The target is CoA pyrophosphatase from Betaproteobacteria.

Target sequence: MPAAVLIPIVHRHGSLSILLTKRTTHLKHHAGQVSFPGGRVSEEDNGRQFTALRETEEEIGLRLDESSLIGKLPEYDIRTGFRVTPIVGWIESPFDCTIDPYEVESIFEVPMELVLGLENYEMSSNFSGLELRYYYRLPYQGYEIWGATAGMLRNLATALIEV

Starting minibinder sequence: SRRERRRRLQRLQYKIDAYFLVLNLLMPLFRTSGGELNDEIRKLVKKLQKKLDELEDEVNAEDDDEEVREMRREIKKMKRSAKKLMKDIDDAD

Computed backbone of the complex, before any changes:
Amino acid sequence: MPAAVLIPIVHRHGSLSILLTKRTTHLKHHAGQVSFPGGRVSEEDNGRQFTALRETEEEIGLRLDESSLIGKLPEYDIRTGFRVTPIVGWIESPFDCTIDPYEVESIFEVPMELVLGLENYEMSSNFSGLELRYYYRLPYQGYEIWGATAGMLRNLATALIEV
Amino acid sequence: SRRERRRRLQRLQYKIDAYFLVLNLLMPLFRTSGGELNDEIRKLVKKLQKKLDELEDEVNAEDDDEEVREMRREIKKMKRSAKKLMKDIDDAD
């Protein structure tokens, strides 16, 4: 099941951060989770970039075009059968957001310095039925950034550090 | 084997995507930093140029097909962009 997300890098006077959402608790999927803006590919979408931009506008009212996109990361497979294409964007402050309160409870930013510190990621595990599953966590100010979101952030950090 | 080659090409594409991301992050940093980061950005662009040359050699070692030709086009585009960025930094000094 194809999906795309936007990893939004926000620039504010020489400092960088990553914009994230906290999903509302009423949703069937990923309720209350911290995630990137994004969603499933629709049949009318012209590529993964379009999906990421469309879902970002829908969820948080942030209107971007392809000129804001600076790259992508390897596809990330979620155990539920979704294959996520992470699209990376550059967002210059100031910018306007209008949260869709049906889908998103709030937005917040994580400092890039925290994201780039590979030692900040913690590996945890849980059982899904009888299976032991491993996932990363990135603790930040009481937010629970984990699973696919933490995994994609760690992949971003790896890509930026290896140059 | 065909499976081994597919894995090699995927790894090469991951490198291409990573270097592209770094390059496209450095360009707006240069434009917005007011000159304070020029030395750091120059160092990173030089490292990236070396990495792109190495990546081009790896891609050129693969049997030619449309995927490999596209990889070469992407690398050449990045090399041109990196050269232009280096010139823009030099002109600003």

All structures and binding effects here are model predictions, and experiments might show something different.

What happens if the first round makes T32V, in the binder's first helix? Predicted affinity rises. Threonine rests against the target's H11, and valine keeps that contact while also reaching W90. The two side chains are similar in size, so the gain probably comes from trading a hydroxyl for a methyl that suits the tryptophan ring. This design becomes the parent.

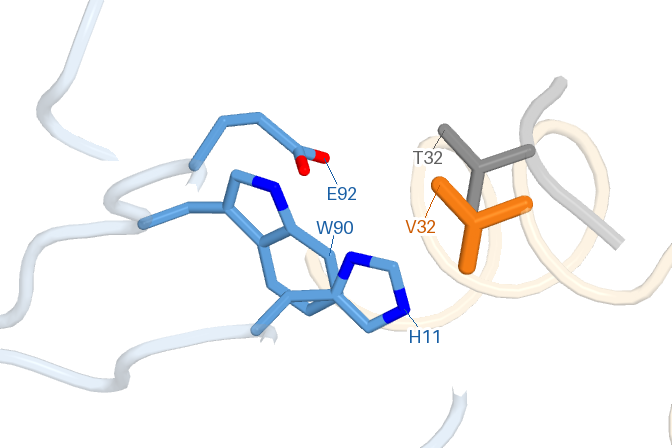
T32V is shown with the target's H11, W90 and E92, with the old side chain in gray, the new one in orange and target residues in blue. Only one of the repeated predictions is pictured each time, with dashes for its possible hydrogen bonds; the text follows the consensus of the predictions, so the two can differ.

How does D17W, earlier in the same helix, compare with this parent? It is expected to be a much weaker binder. Aspartate lies against the target's K72, while tryptophan touches both K72 and P74. The added contact may not repay the loss of a negative charge near a lysine, or the cost of fitting a large ring. D17 stays.

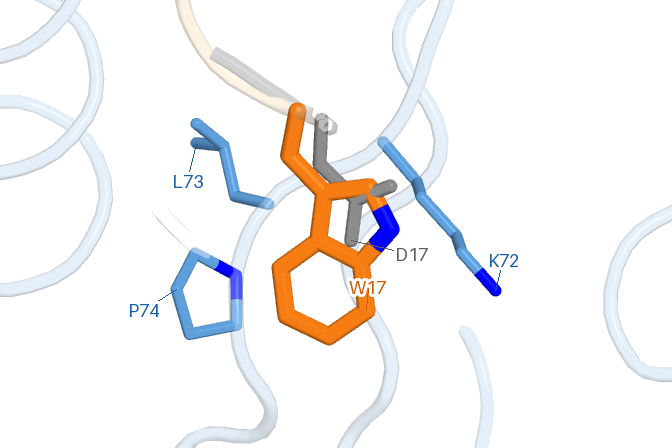
D17W is shown beside the target's K72, L73 and P74.

Does rearranging the same atoms matter, as in the first-helix mutation L21I? The change is predicted to destabilize the complex greatly. Leucine sits among the target's hydrophobic I70, V88 and L160, whereas isoleucine meets G71 and L73 instead. Branching closer to the backbone seems to spoil the fit, so the parent keeps leucine.

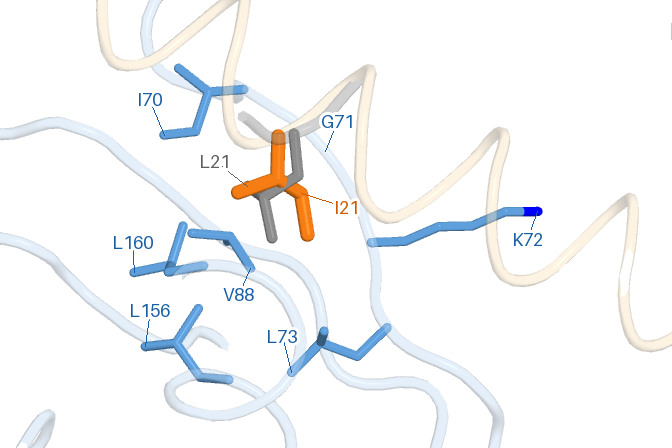
L21I is shown among target residues including I70, G71, L73, V88 and L160.

What about K47R, in the binder's second helix? Predicted affinity holds about level. Lysine leans on V163, the last residue of the target chain, and arginine does the same while adding a hydrogen bond to its backbone. A bond this near a chain end may be little better than one to water. The mutation is not kept.

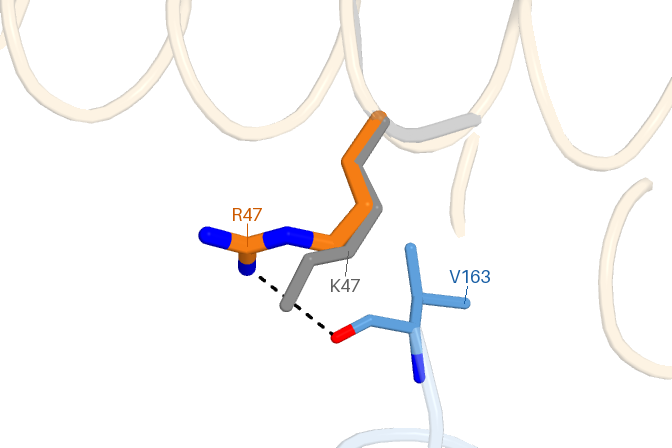
K47R is shown next to the target's V163.

Back on the first helix, what does the hydroxyl of F20Y do? It is expected neither to help nor to hurt. Both rings lie against I70 and G71 in a strand of the target, and the hydroxyl finds no new partner there. The parent is unchanged.

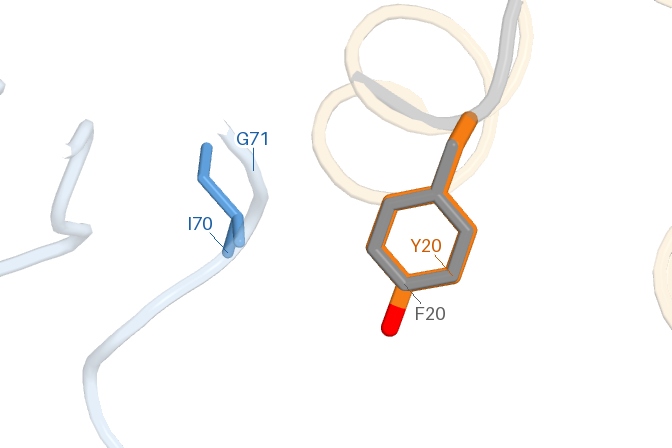
F20Y is shown with the target's I70 and G71.

How does a long, positive side chain fare at binder position 32, with V32R? This mutation is expected to hurt. Arginine still touches the target's H11 and forms a salt bridge with E92, but it gives up valine's contact with W90. An exposed charge pair is apparently worth less than nonpolar packing on that ring, and valine remains.

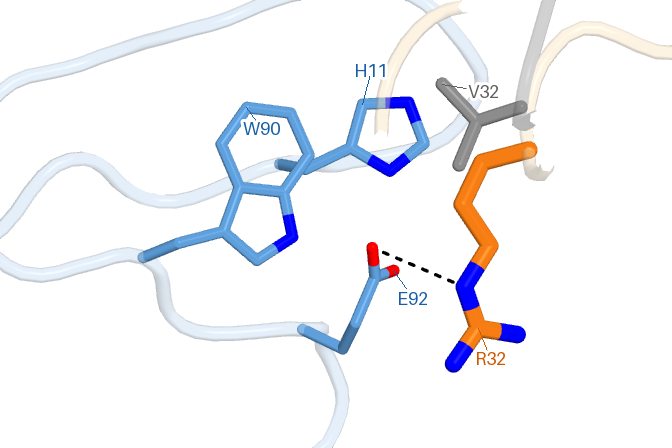
V32R is shown with the target's H11, W90 and E92.

What follows from enlarging a small first-helix residue through A18W? Predicted affinity falls steeply. Alanine only grazes A159 in the target's final helix. Tryptophan hydrogen bonds to the backbone of A159 and spreads over A159, E162 and V163, but the binder's L21 loses L160 and picks up G71. The bulk may be nudging the binder out of its seat, and A18 is retained.

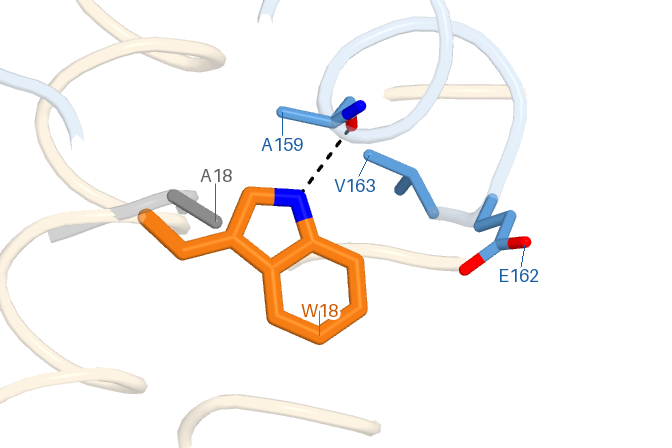
A18W is shown beside the target's A159, E162 and V163.

How does an aromatic ring do at binder position 21, with L21Y? The variant is expected to be a far weaker binder. Its placement on the target is too uncertain to give tyrosine any reliable contacts in place of leucine's with I70, V88 and L160. Taken with L21I, this suggests a site that is particular about shape and suits leucine, which stays.

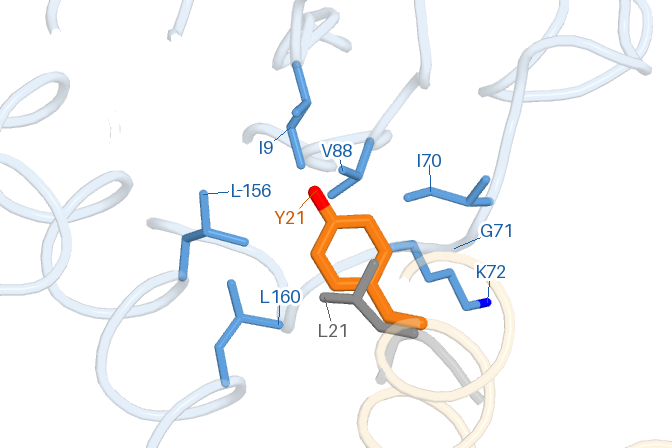
L21Y is laid onto the parent's pose among target residues including I70, V88, L156 and L160.

What does L44K do in the second helix? It is predicted to stabilize the complex. Leucine has no lasting contact with the target, but lysine hydrogen bonds to the backbone of L160, I161 and V163 and rests against V163. The end of a helix exposes carbonyl oxygens, so the positive amine probably acts as a cap. Elsewhere, the binder's K51 gains V163 and its L21 loses L160. This design, carrying T32V+L44K, is the new parent.

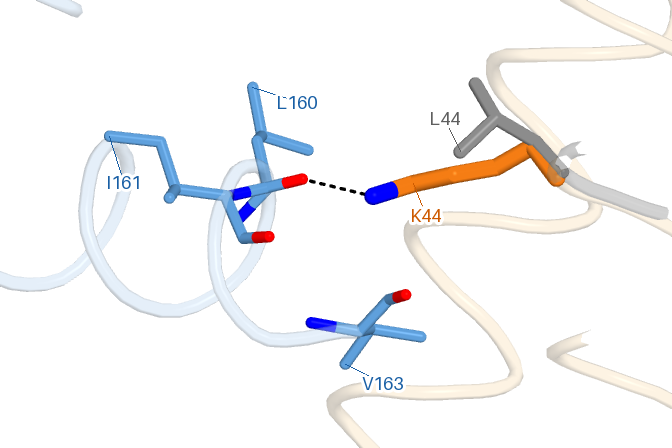
L44K is shown with the target's L160, I161 and V163.

On this parent, what comes of shrinking binder position 20 with F20T? Predicted affinity is essentially unchanged. Phenylalanine covers the target's I70 and G71, while threonine only brushes I70, and the binder's N24 gains a hydrogen bond to the I70 backbone. Either the ring contributes little or that bond makes up for it. The mutation is set aside.

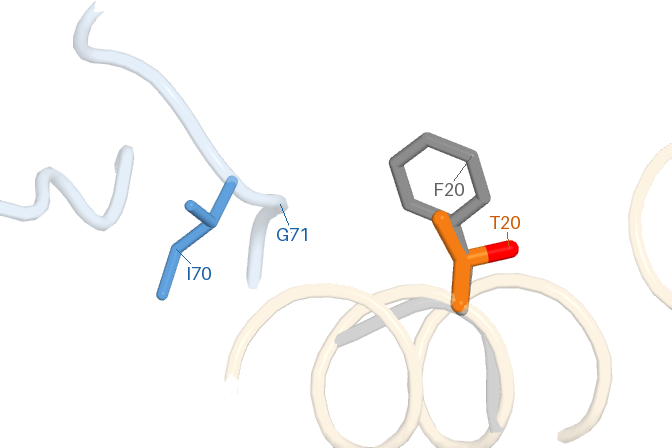
F20T is shown next to the target's I70 and G71.

And what of growing the same residue, with F20W? The complex is predicted to be about as stable as the parent's. Tryptophan also makes only glancing contact with the target's I70. Among the other binder residues, N24 again bonds to the I70 backbone and L21 regains L160, while K44 stops packing against V163. Position 20 appears indifferent to size, and phenylalanine stays.

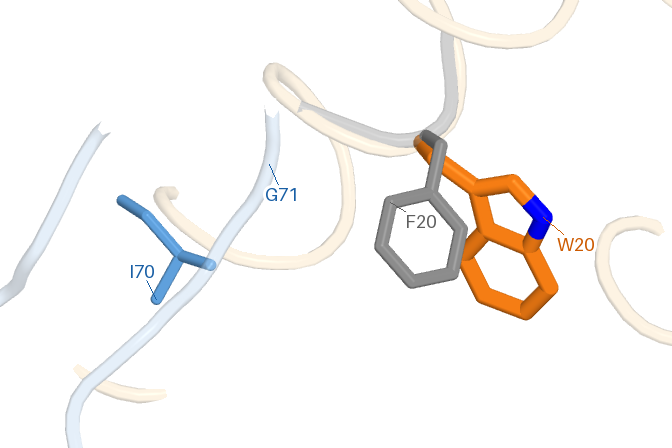
F20W is shown beside the target's I70 and G71.

How does the second helix respond to K51W? The mutation is expected to hurt badly. Lysine touches the target's V163, and tryptophan touches E162 as well. Although the contact is broader, a stiff, neutral ring replaces a flexible positive charge near an acidic residue and the chain end, which may explain the loss. The parent keeps K51.

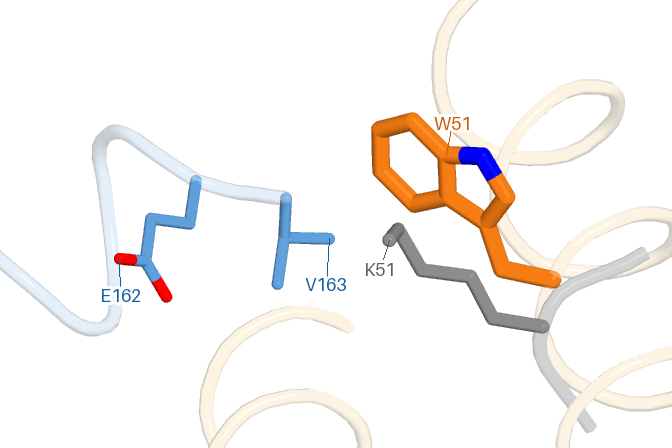
K51W is shown with the target's E162 and V163.

What does F20Y do now that the binder carries K44? Once more, predicted affinity hardly moves. Tyrosine matches phenylalanine's contacts with the target's I70 and G71, and although K44 no longer packs against V163, that makes no evident difference. The parent stands.

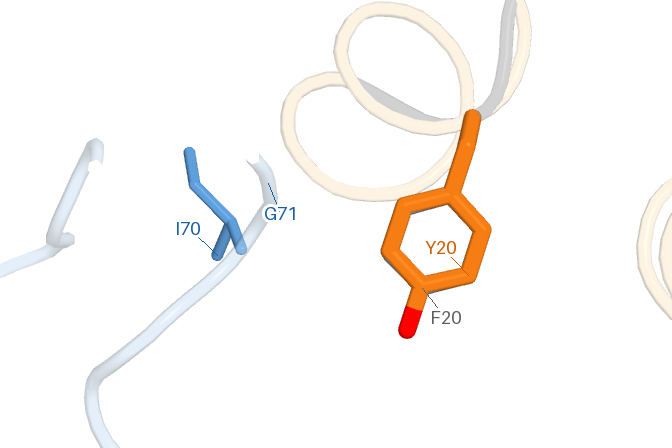
F20Y is shown in the K44-containing binder, with the target's I70 and G71.

What about a negative charge at binder position 32, with V32E? It is predicted to destabilize the complex. Glutamate loses valine's contacts with the target's H11 and W90 and sits close to the like-charged E92. Repulsion may contribute, but arginine also does worse here, so the shared problem is more likely the loss of compact packing on W90. Valine is kept.

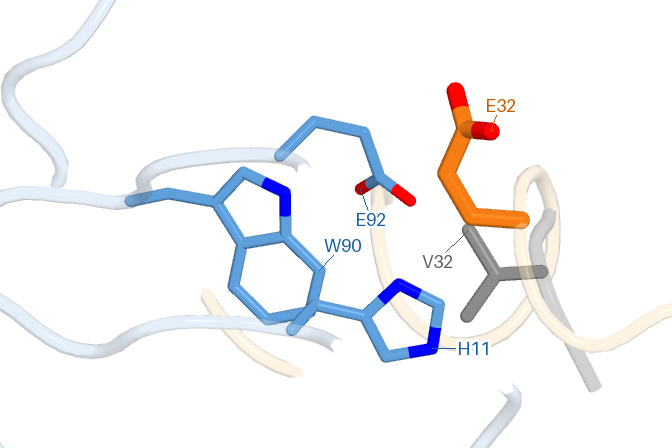
V32E is shown with the target's H11, W90 and E92.

What is the effect of trimming a first-helix side chain with L29A? Predicted affinity drops sharply. Leucine and alanine both make only marginal contact with the target's W90, so the interface contacts do not explain the result. Leucine might instead support the binder's own fold, though that is a guess. The mutation is discarded.

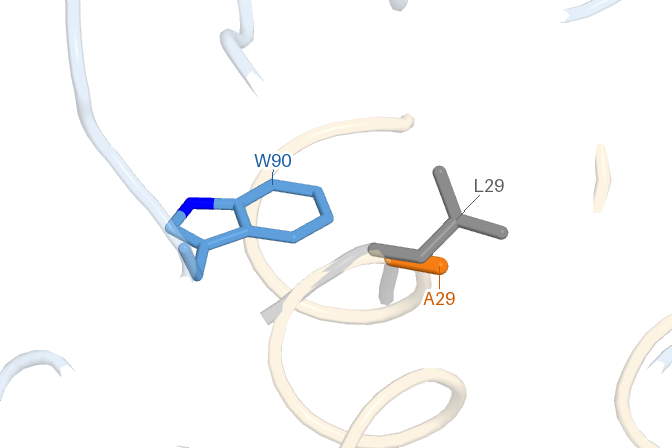
L29A is shown near the target's W90.

The best design overall carries T32V+L44K and is expected to be a stronger binder than the starting design, with a confidently predicted interface.

Final sequence: SRRERRRRLQRLQYKIDAYFLVLNLLMPLFRVSGGELNDEIRKKVKKLQKKLDELEDEVNAEDDDEEVREMRREIKKMKRSAKKLMKDIDDAD

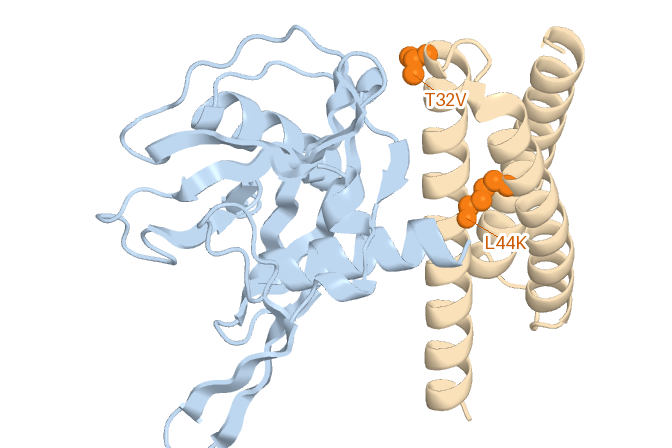
The whole final complex is shown with the target in pale blue, the binder in pale orange, and the side chains changed by T32V+L44K as orange spheres.

So what does this target want from a binder? The predictions favor a first helix that lays well-fitted nonpolar side chains across the target's strands and final helix. Binder position 21 prefers leucine, which in the final design meets I70, G71, L73 and V88, and position 32 prefers a compact valine against H11 and W90. Between them, the binder's V22, L25 and P28 together cover L160, V163, I70 and W90, although none of them is tested by mutation. On the second helix, the predictions favor lysine at position 44, where it can reach the exposed backbone at the end of the target's final helix.

The predictions also favor keeping the binder's D17 near K72, a small residue at 18, leucine at 29 and lysine at 51. Position 20 tolerates threonine and each aromatic residue tried, and position 47 accepts lysine or arginine. The changes to avoid are tryptophan at 17, 18 or 51, isoleucine or tyrosine at 21, alanine at 29, and either charge at 32. On this surface, added contacts alone are a poor guide to predicted affinity, and the fit of each side chain seems to matter more.